Designing an antibody against a Frankia lipoprotein

The target is an LppP/LprE family lipoprotein from Frankia, or possibly one domain of it: MGRVGTEVGSARNLGGLMALRRGLAVSVMIGTFTLMGGIAGTASAASSTSGAPALGIANAAAVVRSAGYTPIVLGGYDRSNDLSVIVGLLSTSGDGHPQRAFFFHRGRFIGYDSPQPSATIRWIWSTDRVVALQYDLYRPSDPMCCPTAGGATVRYQWNGSSVVPLDPVPTANVSAARSRR

The starting antibody Fv, numbered sequentially along each chain, is: VH: EVQLVESGGDLVKPGGSLKLSCAASGFTFSHYAMSWVRQTPDKRLEWVATISYDGIRTYYPDTVKGRFTISRDNAKNTLYLQMSSLKSEDTAMYYCTRLVPTFGPPTDNKSYWGQGTSVTVSS VL: NIMMTQSPSSLAVSAGEKVTMNCKSSQSLYSSFRGKNLLAWYQQKPGQSPKLLIYWASTRASGVPDRFTGSGSGTDFTLTISSVQTEDLAVYYCHQYLDGDHQTFGGGTKLEIK

A model of the two together, with the target as the first chain:
């Protein structure tokens, strides 16, 4: 069963969504890139690797907020899926950029779509184990409003142990001929 | 050459209203967020409002929120500030600005200011 | 909100001297998404509008003489003028734009030339 993404502007103006800023997740950093980098709270509670609780959408959104991002696309989240996504907008953004995809496996945060954020990420569709995202692409001289280098769709798949891209992830390098910024 | 030309500053009484305008030229106005910054008589600078390039997102400090409204007309290359319920502490030189952005390519790291328009709120 | 404090409030020097002025923020201005400190310096000469001197804490804007140097990181920032010229008479402001939704300026440092 696939889902269709919708584009959402900045969530900053949605006053109701800013009610809670709880669950500061040093645990967001727990484990994905710094395997042994050991946040003291590394799944420190119970059996975080296999027994960690499957987060409902409110708690998954709190993970996004604790990383300094405001959830703007929630339709790709389902804690029963092998791969789910929440798209976040930098909370201090003045113009709707940058954005970041937060991946979850069965309700556990497992990492980002890439090491750097992007100007704009559009959720296109999902299955229970694949998420398709589209990145706006910029030429070096493009203004932030107005990418002119088209788009790149990247499918991300849960392969049984991790998330892998099935298509090339565009570069974040602003000097490249085409970049996701 | 980039130009920002403010107008509409005046002497008004407390509780009054005033609408400021800013005519922009020399850059593609619809591509950039715009702001108002005021300079009070003691020479302090205070950010007053920001509006995104498409006009959808607006931001204000608590000191003016609910009293001031920033808007833009991209077809006319014009930025506006509607001020209401004016107080004596709103007395300032009001600058139309394009400020350095929080996020964007290196070429956006520029700042442009108009000459300002003077607002005096006095009984 | 991010408070910005500048020191000193004023100073006076002779042409050719080195000056240093400071700006302190109530929170770190380091942006992990940019890898930069989002701190700008402005110069406002008498009767003029502010002019951008420095962005990203230490990068000179186009056309700014190399005697102007920005430095510092996190919460503590410095503007240095290595050999002050008479045309540098101005008030200098720091500006944080890390929080694009609520921007703030320092109180200014007035530089006078003896």

All structures and binding outcomes here are a model's in silico predictions, not measurements.

What does heavy Y53L/R57Q do in CDR-H2? The variant is expected to be a much weaker binder. In the parent sequence, heavy Y53 hydrogen-bonds to target H97 and packs against C145, while heavy R57 rests on target D95. Leucine's side chain cannot make that bond, and glutamine lacks the positive charge that suits an aspartate. Either loss could matter, but the variant has no reliable pose to inspect.

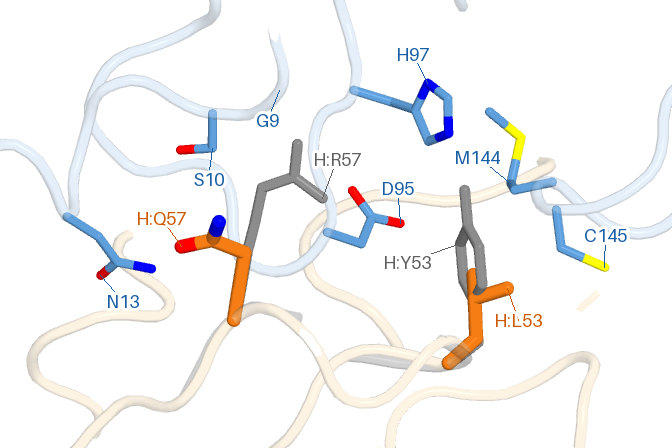
Heavy Y53L/R57Q is laid onto the parent's pose near target D95, H97 and C145, with old side chains in gray, new ones in orange and target residues in blue. In every panel, a dashed line is a polar contact in that particular model; the description keeps to bonds found in a majority of the models.

How does heavy R57Q fare alongside light F33V/D99S? This combination is predicted to be very harmful. Light F33 in CDR-L1 normally lies against target L90 and P117, and light D99 in CDR-L3 against T92. Both replacements are smaller and may fall short of those surfaces, while the charge beside target D95 is again removed. No convincing complex emerges, and the parent sequence stays.

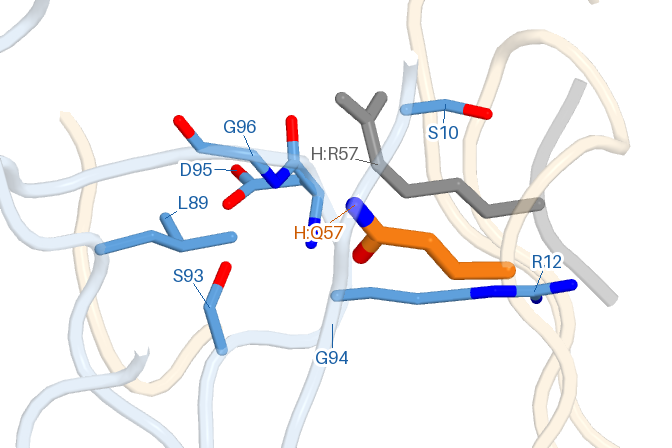
Heavy R57Q is shown with target S93, G94, D95 and G96.

What about heavy H31W with light F33M/D101E? The result is a far poorer predicted binder, with no dependable pose. Heavy H31 in CDR-H1 sits against target P143 and C145, where tryptophan would need more room. Methionine replaces the ring at light 33 with a flexible chain, and glutamate lengthens the acid that meets target T92. Their effects cannot be separated.

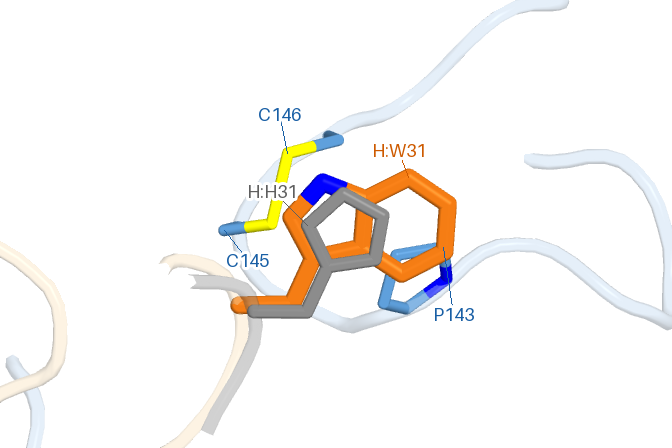
Heavy H31W is laid onto the parent's pose beside target P143, C145 and C146.

Where does heavy Y53V with light L98H/G100T lead? It is expected to give a much weaker binder. Light L98 and G100 in CDR-L3 both make backbone hydrogen bonds with target T92, and a branched threonine in place of glycine might distort that loop. Valine at heavy 53 also gives up the group that bonds to target H97. These are inferences, since the model cannot place the variant with confidence.

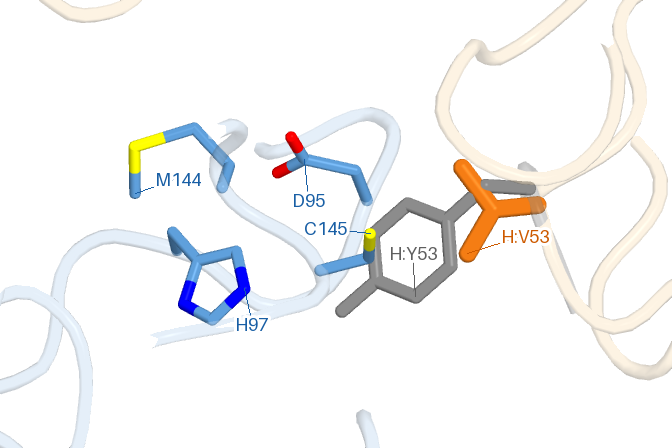
Heavy Y53V is laid onto the parent's pose near target D95, H97 and C145.

What happens with light F33Y/L98Y/G100A? This variant is a better predicted binder and becomes the parent sequence. The pose shifts, and light Y33 trades target L90 for P98, keeps P117 and hydrogen-bonds to the backbone of R181. Light Y98 packs against target T92 where leucine made a backbone bond, and the small light A100 preserves the backbone-to-backbone bond with T92.

In CDR-H3, heavy F103 picks up target L90, and heavy P105 moves from M144 and R181 to P143. A broader ring against T92 may help, though no one substitution can take the credit.

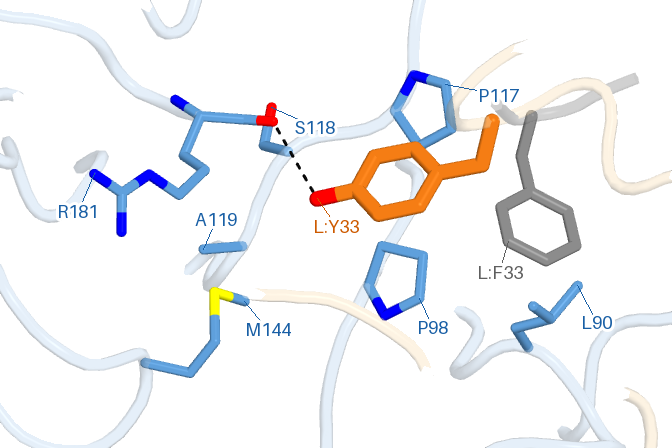
Light F33Y is shown with target L90, P98, P117 and R181.

What follows from heavy Y53V/R57K with light Y98F? Together they are predicted to be very harmful, leaving no trustworthy pose. In the current parent sequence, heavy Y53 touches target D95 and C145 and bonds to H97, while heavy R57 lies along D95 and G96. Lysine keeps the charge but lacks arginine's flat tip, and light F98 keeps the ring that meets T92. As those changes are fairly conservative, Y53V is a natural suspect, though an unproven one.

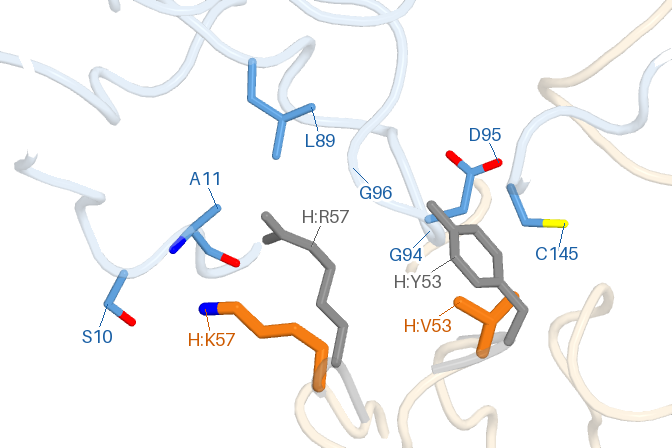
Heavy Y53V/R57K is laid onto the parent's pose near target D95, G96 and C145.

How does light Y33F/D101T compare? It is expected to be a much stronger binder, and both substitutions are carried forward. Restoring phenylalanine at light 33 gives up target P98 and the bond to R181 but keeps P117, so that bond appears dispensable. Light T101 packs against target T92 as the aspartate did, and a small neutral residue may sit there more comfortably than a charge that is costly to bury.

Heavy P105 returns from target P143 to M144 and R181, while heavy F103 leaves L90 and heavy H31 leaves C146. The contacts alone do not explain so large a gain, or say which substitution supplies it.

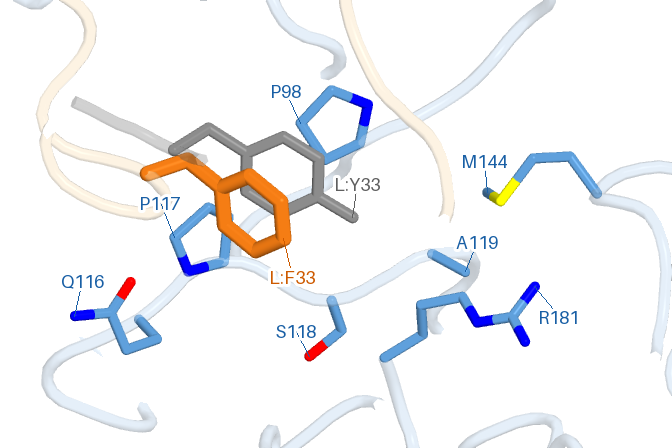
Light Y33F is shown with target P98, P117 and R181.

What is the effect of heavy H31Y/R57G with light R34F? The variant is a far poorer predicted binder and cannot be placed reliably. Glycine removes the side chain that covers target D95 and G96, and tyrosine puts a larger ring beside P143 and C145. Light R34 in CDR-L1 has no consistent target contact to lose, so any effect there may be indirect.

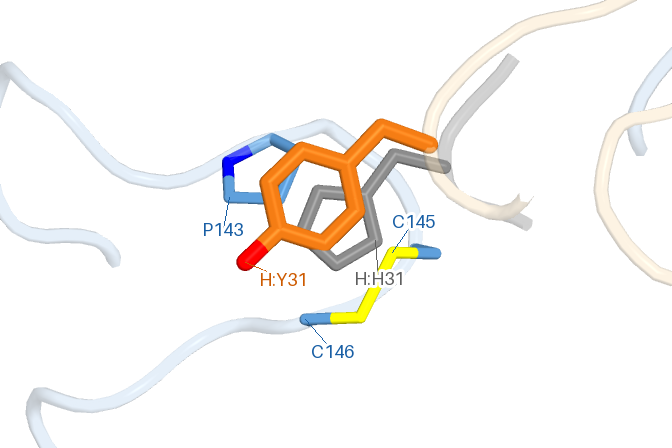
Heavy H31Y is laid onto the parent's pose beside target P143, C145 and C146.

How do heavy G104V/P106M and light D99Q play out? They are predicted to be very harmful. In CDR-H3, heavy V104 packs against target M144, which glycine only grazed, but heavy M106 loses proline's faint contact with V174. Light Q99 barely reaches target T92, and light T101 loses it too. Replacing a glycine and a proline may reshape CDR-H3, and the added packing does not compensate for whatever is disturbed.

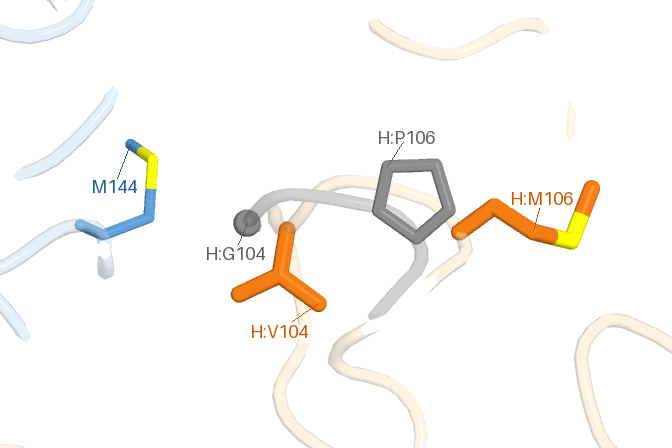
Heavy G104V/P106M is shown near target M144, with the parent laid onto the new pose.

And heavy D108M with light A100H/T101L? A much weaker binder is expected. Heavy M108 in CDR-H3 packs against target P143 and M144, where aspartate only brushed M144. Light H100 keeps the backbone bond to target T92, light L101 touches both T92 and S93, and heavy H31 regains C146. However, heavy Y53 and R57 both lose target D95. The bulkier residues may ease CDR-H2 away from that aspartate, a reminder that new contacts can cost existing ones.

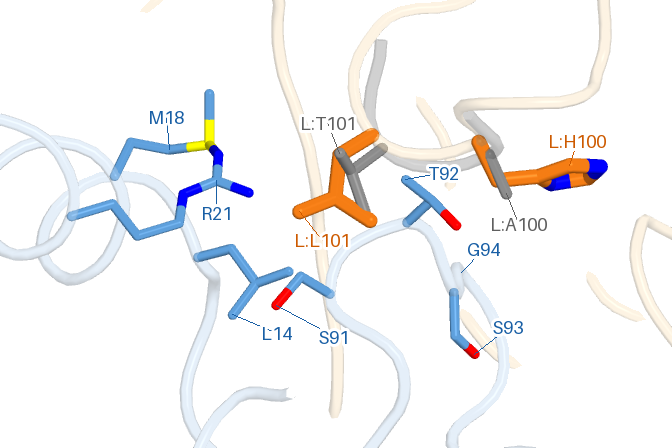
Light A100H/T101L is shown near target T92 and S93, with the parent laid onto the new pose.

What does light R34W/A100E bring? It makes a far poorer predicted binder, without a credible pose. Light 34 has no stable target contact in the parent sequence, whereas light A100 bonds backbone to backbone with target T92. Glutamate adds bulk and negative charge near that bond and not far from target D95, which may be unfavorable, though the tryptophan could also be responsible.

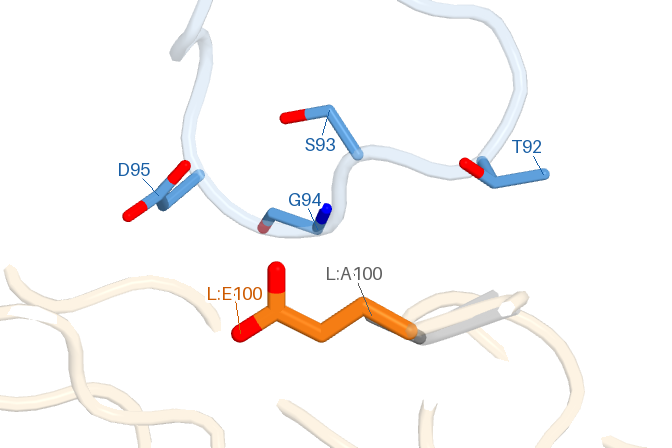
Light A100E is laid onto the parent's pose near target T92, S93, G94 and D95.

What comes of heavy Y59N with light R34K? The pair is predicted to be harmless, but offers no clear gain and is not kept. Heavy Y59 in CDR-H2 packs against target G94, which the smaller asparagine only skims. Heavy R57 now reaches G94, perhaps covering for the missing ring. Light K34 keeps the positive charge and, like arginine, makes no lasting target contact.

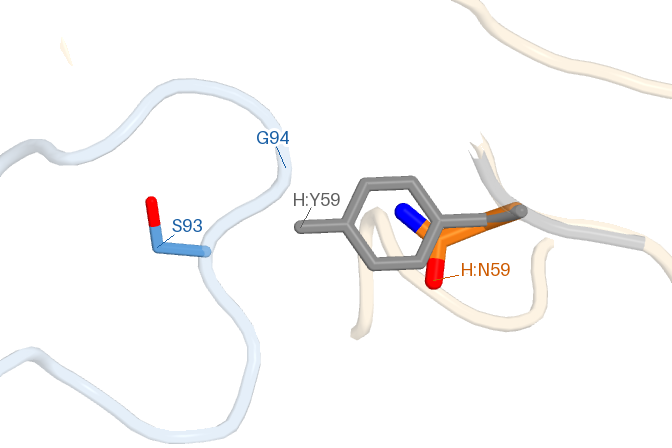
Heavy Y59N is shown with target S93 and G94.

What does heavy H31W/Y53F/P105E do? It is expected to give a much weaker binder. The pose shifts, none of the new residues holds a steady target contact, and heavy R57 loses target D95. Phenylalanine lacks the hydroxyl for bonding to target H97, while glutamate replaces the compact proline that lay against M144 and R181. With tryptophan also displacing the histidine beside P143 and C145, the cause remains open.

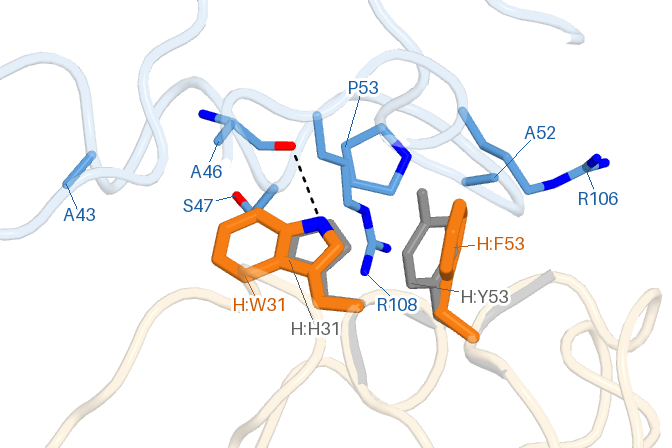
Heavy H31W/Y53F is shown near target A43, A46, R106 and R108, with the parent laid onto the new pose.

What about heavy H31W/F103V with light F33Q? This is a far poorer predicted binder. In a shifted pose, heavy W31 still packs against target P143 and C145, so tryptophan can fit there, and light Q33 touches L90 as well as P117. The clearest loss is at heavy 103, where phenylalanine spanned target H97, P98 and M144 and valine merely grazes D95. That suggests this largely nonpolar patch needs a big ring.

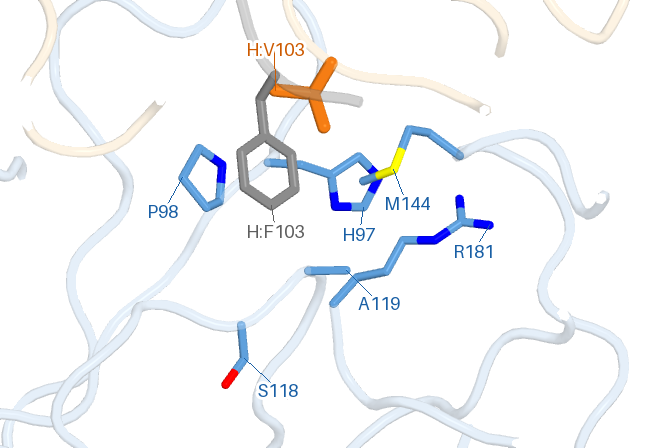
Heavy F103V is shown with target H97, P98 and M144.

The best design overall comes from the seventh step and differs from the start by light L98Y/G100A/D101T. It has a confidently modelled interface and is expected to be a much stronger binder: VH: EVQLVESGGDLVKPGGSLKLSCAASGFTFSHYAMSWVRQTPDKRLEWVATISYDGIRTYYPDTVKGRFTISRDNAKNTLYLQMSSLKSEDTAMYYCTRLVPTFGPPTDNKSYWGQGTSVTVSS VL: NIMMTQSPSSLAVSAGEKVTMNCKSSQSLYSSFRGKNLLAWYQQKPGQSPKLLIYWASTRASGVPDRFTGSGSGTDFTLTISSVQTEDLAVYYCHQYYDATHQTFGGGTKLEIK

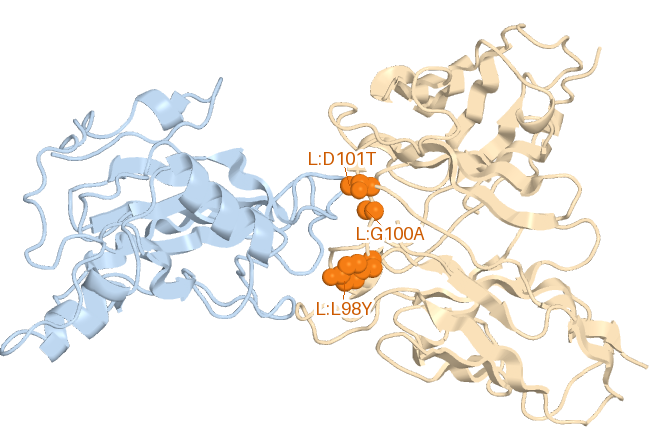
The whole complex shows the target in pale blue, the antibody in pale orange and the side chains that differ from the start as orange spheres.

What does this target want? Every step combines substitutions, so the preferences are inferred. Around target T92, the predictions favor an aromatic residue at light 98, aspartate at 99, a small alanine at 100 and a neutral threonine at 101, with backbone hydrogen bonds from 98 and 100. On the heavy chain they favor Y53, whose hydroxyl can bond to target H97, arginine at 57 along D95 and G96, and histidine at 31 against P143 and C145. Nonpolar packing comes from heavy F103 over target H97, P98 and M144, heavy P105 against M144 and R181, and light F33 on P117.

Heavy 59 appears to tolerate asparagine, and light 34 lysine. The predictions argue against replacing heavy Y53 or R57, shrinking heavy F103, altering the neighboring glycine and prolines of CDR-H3, or putting larger side chains at heavy 31 or light 100.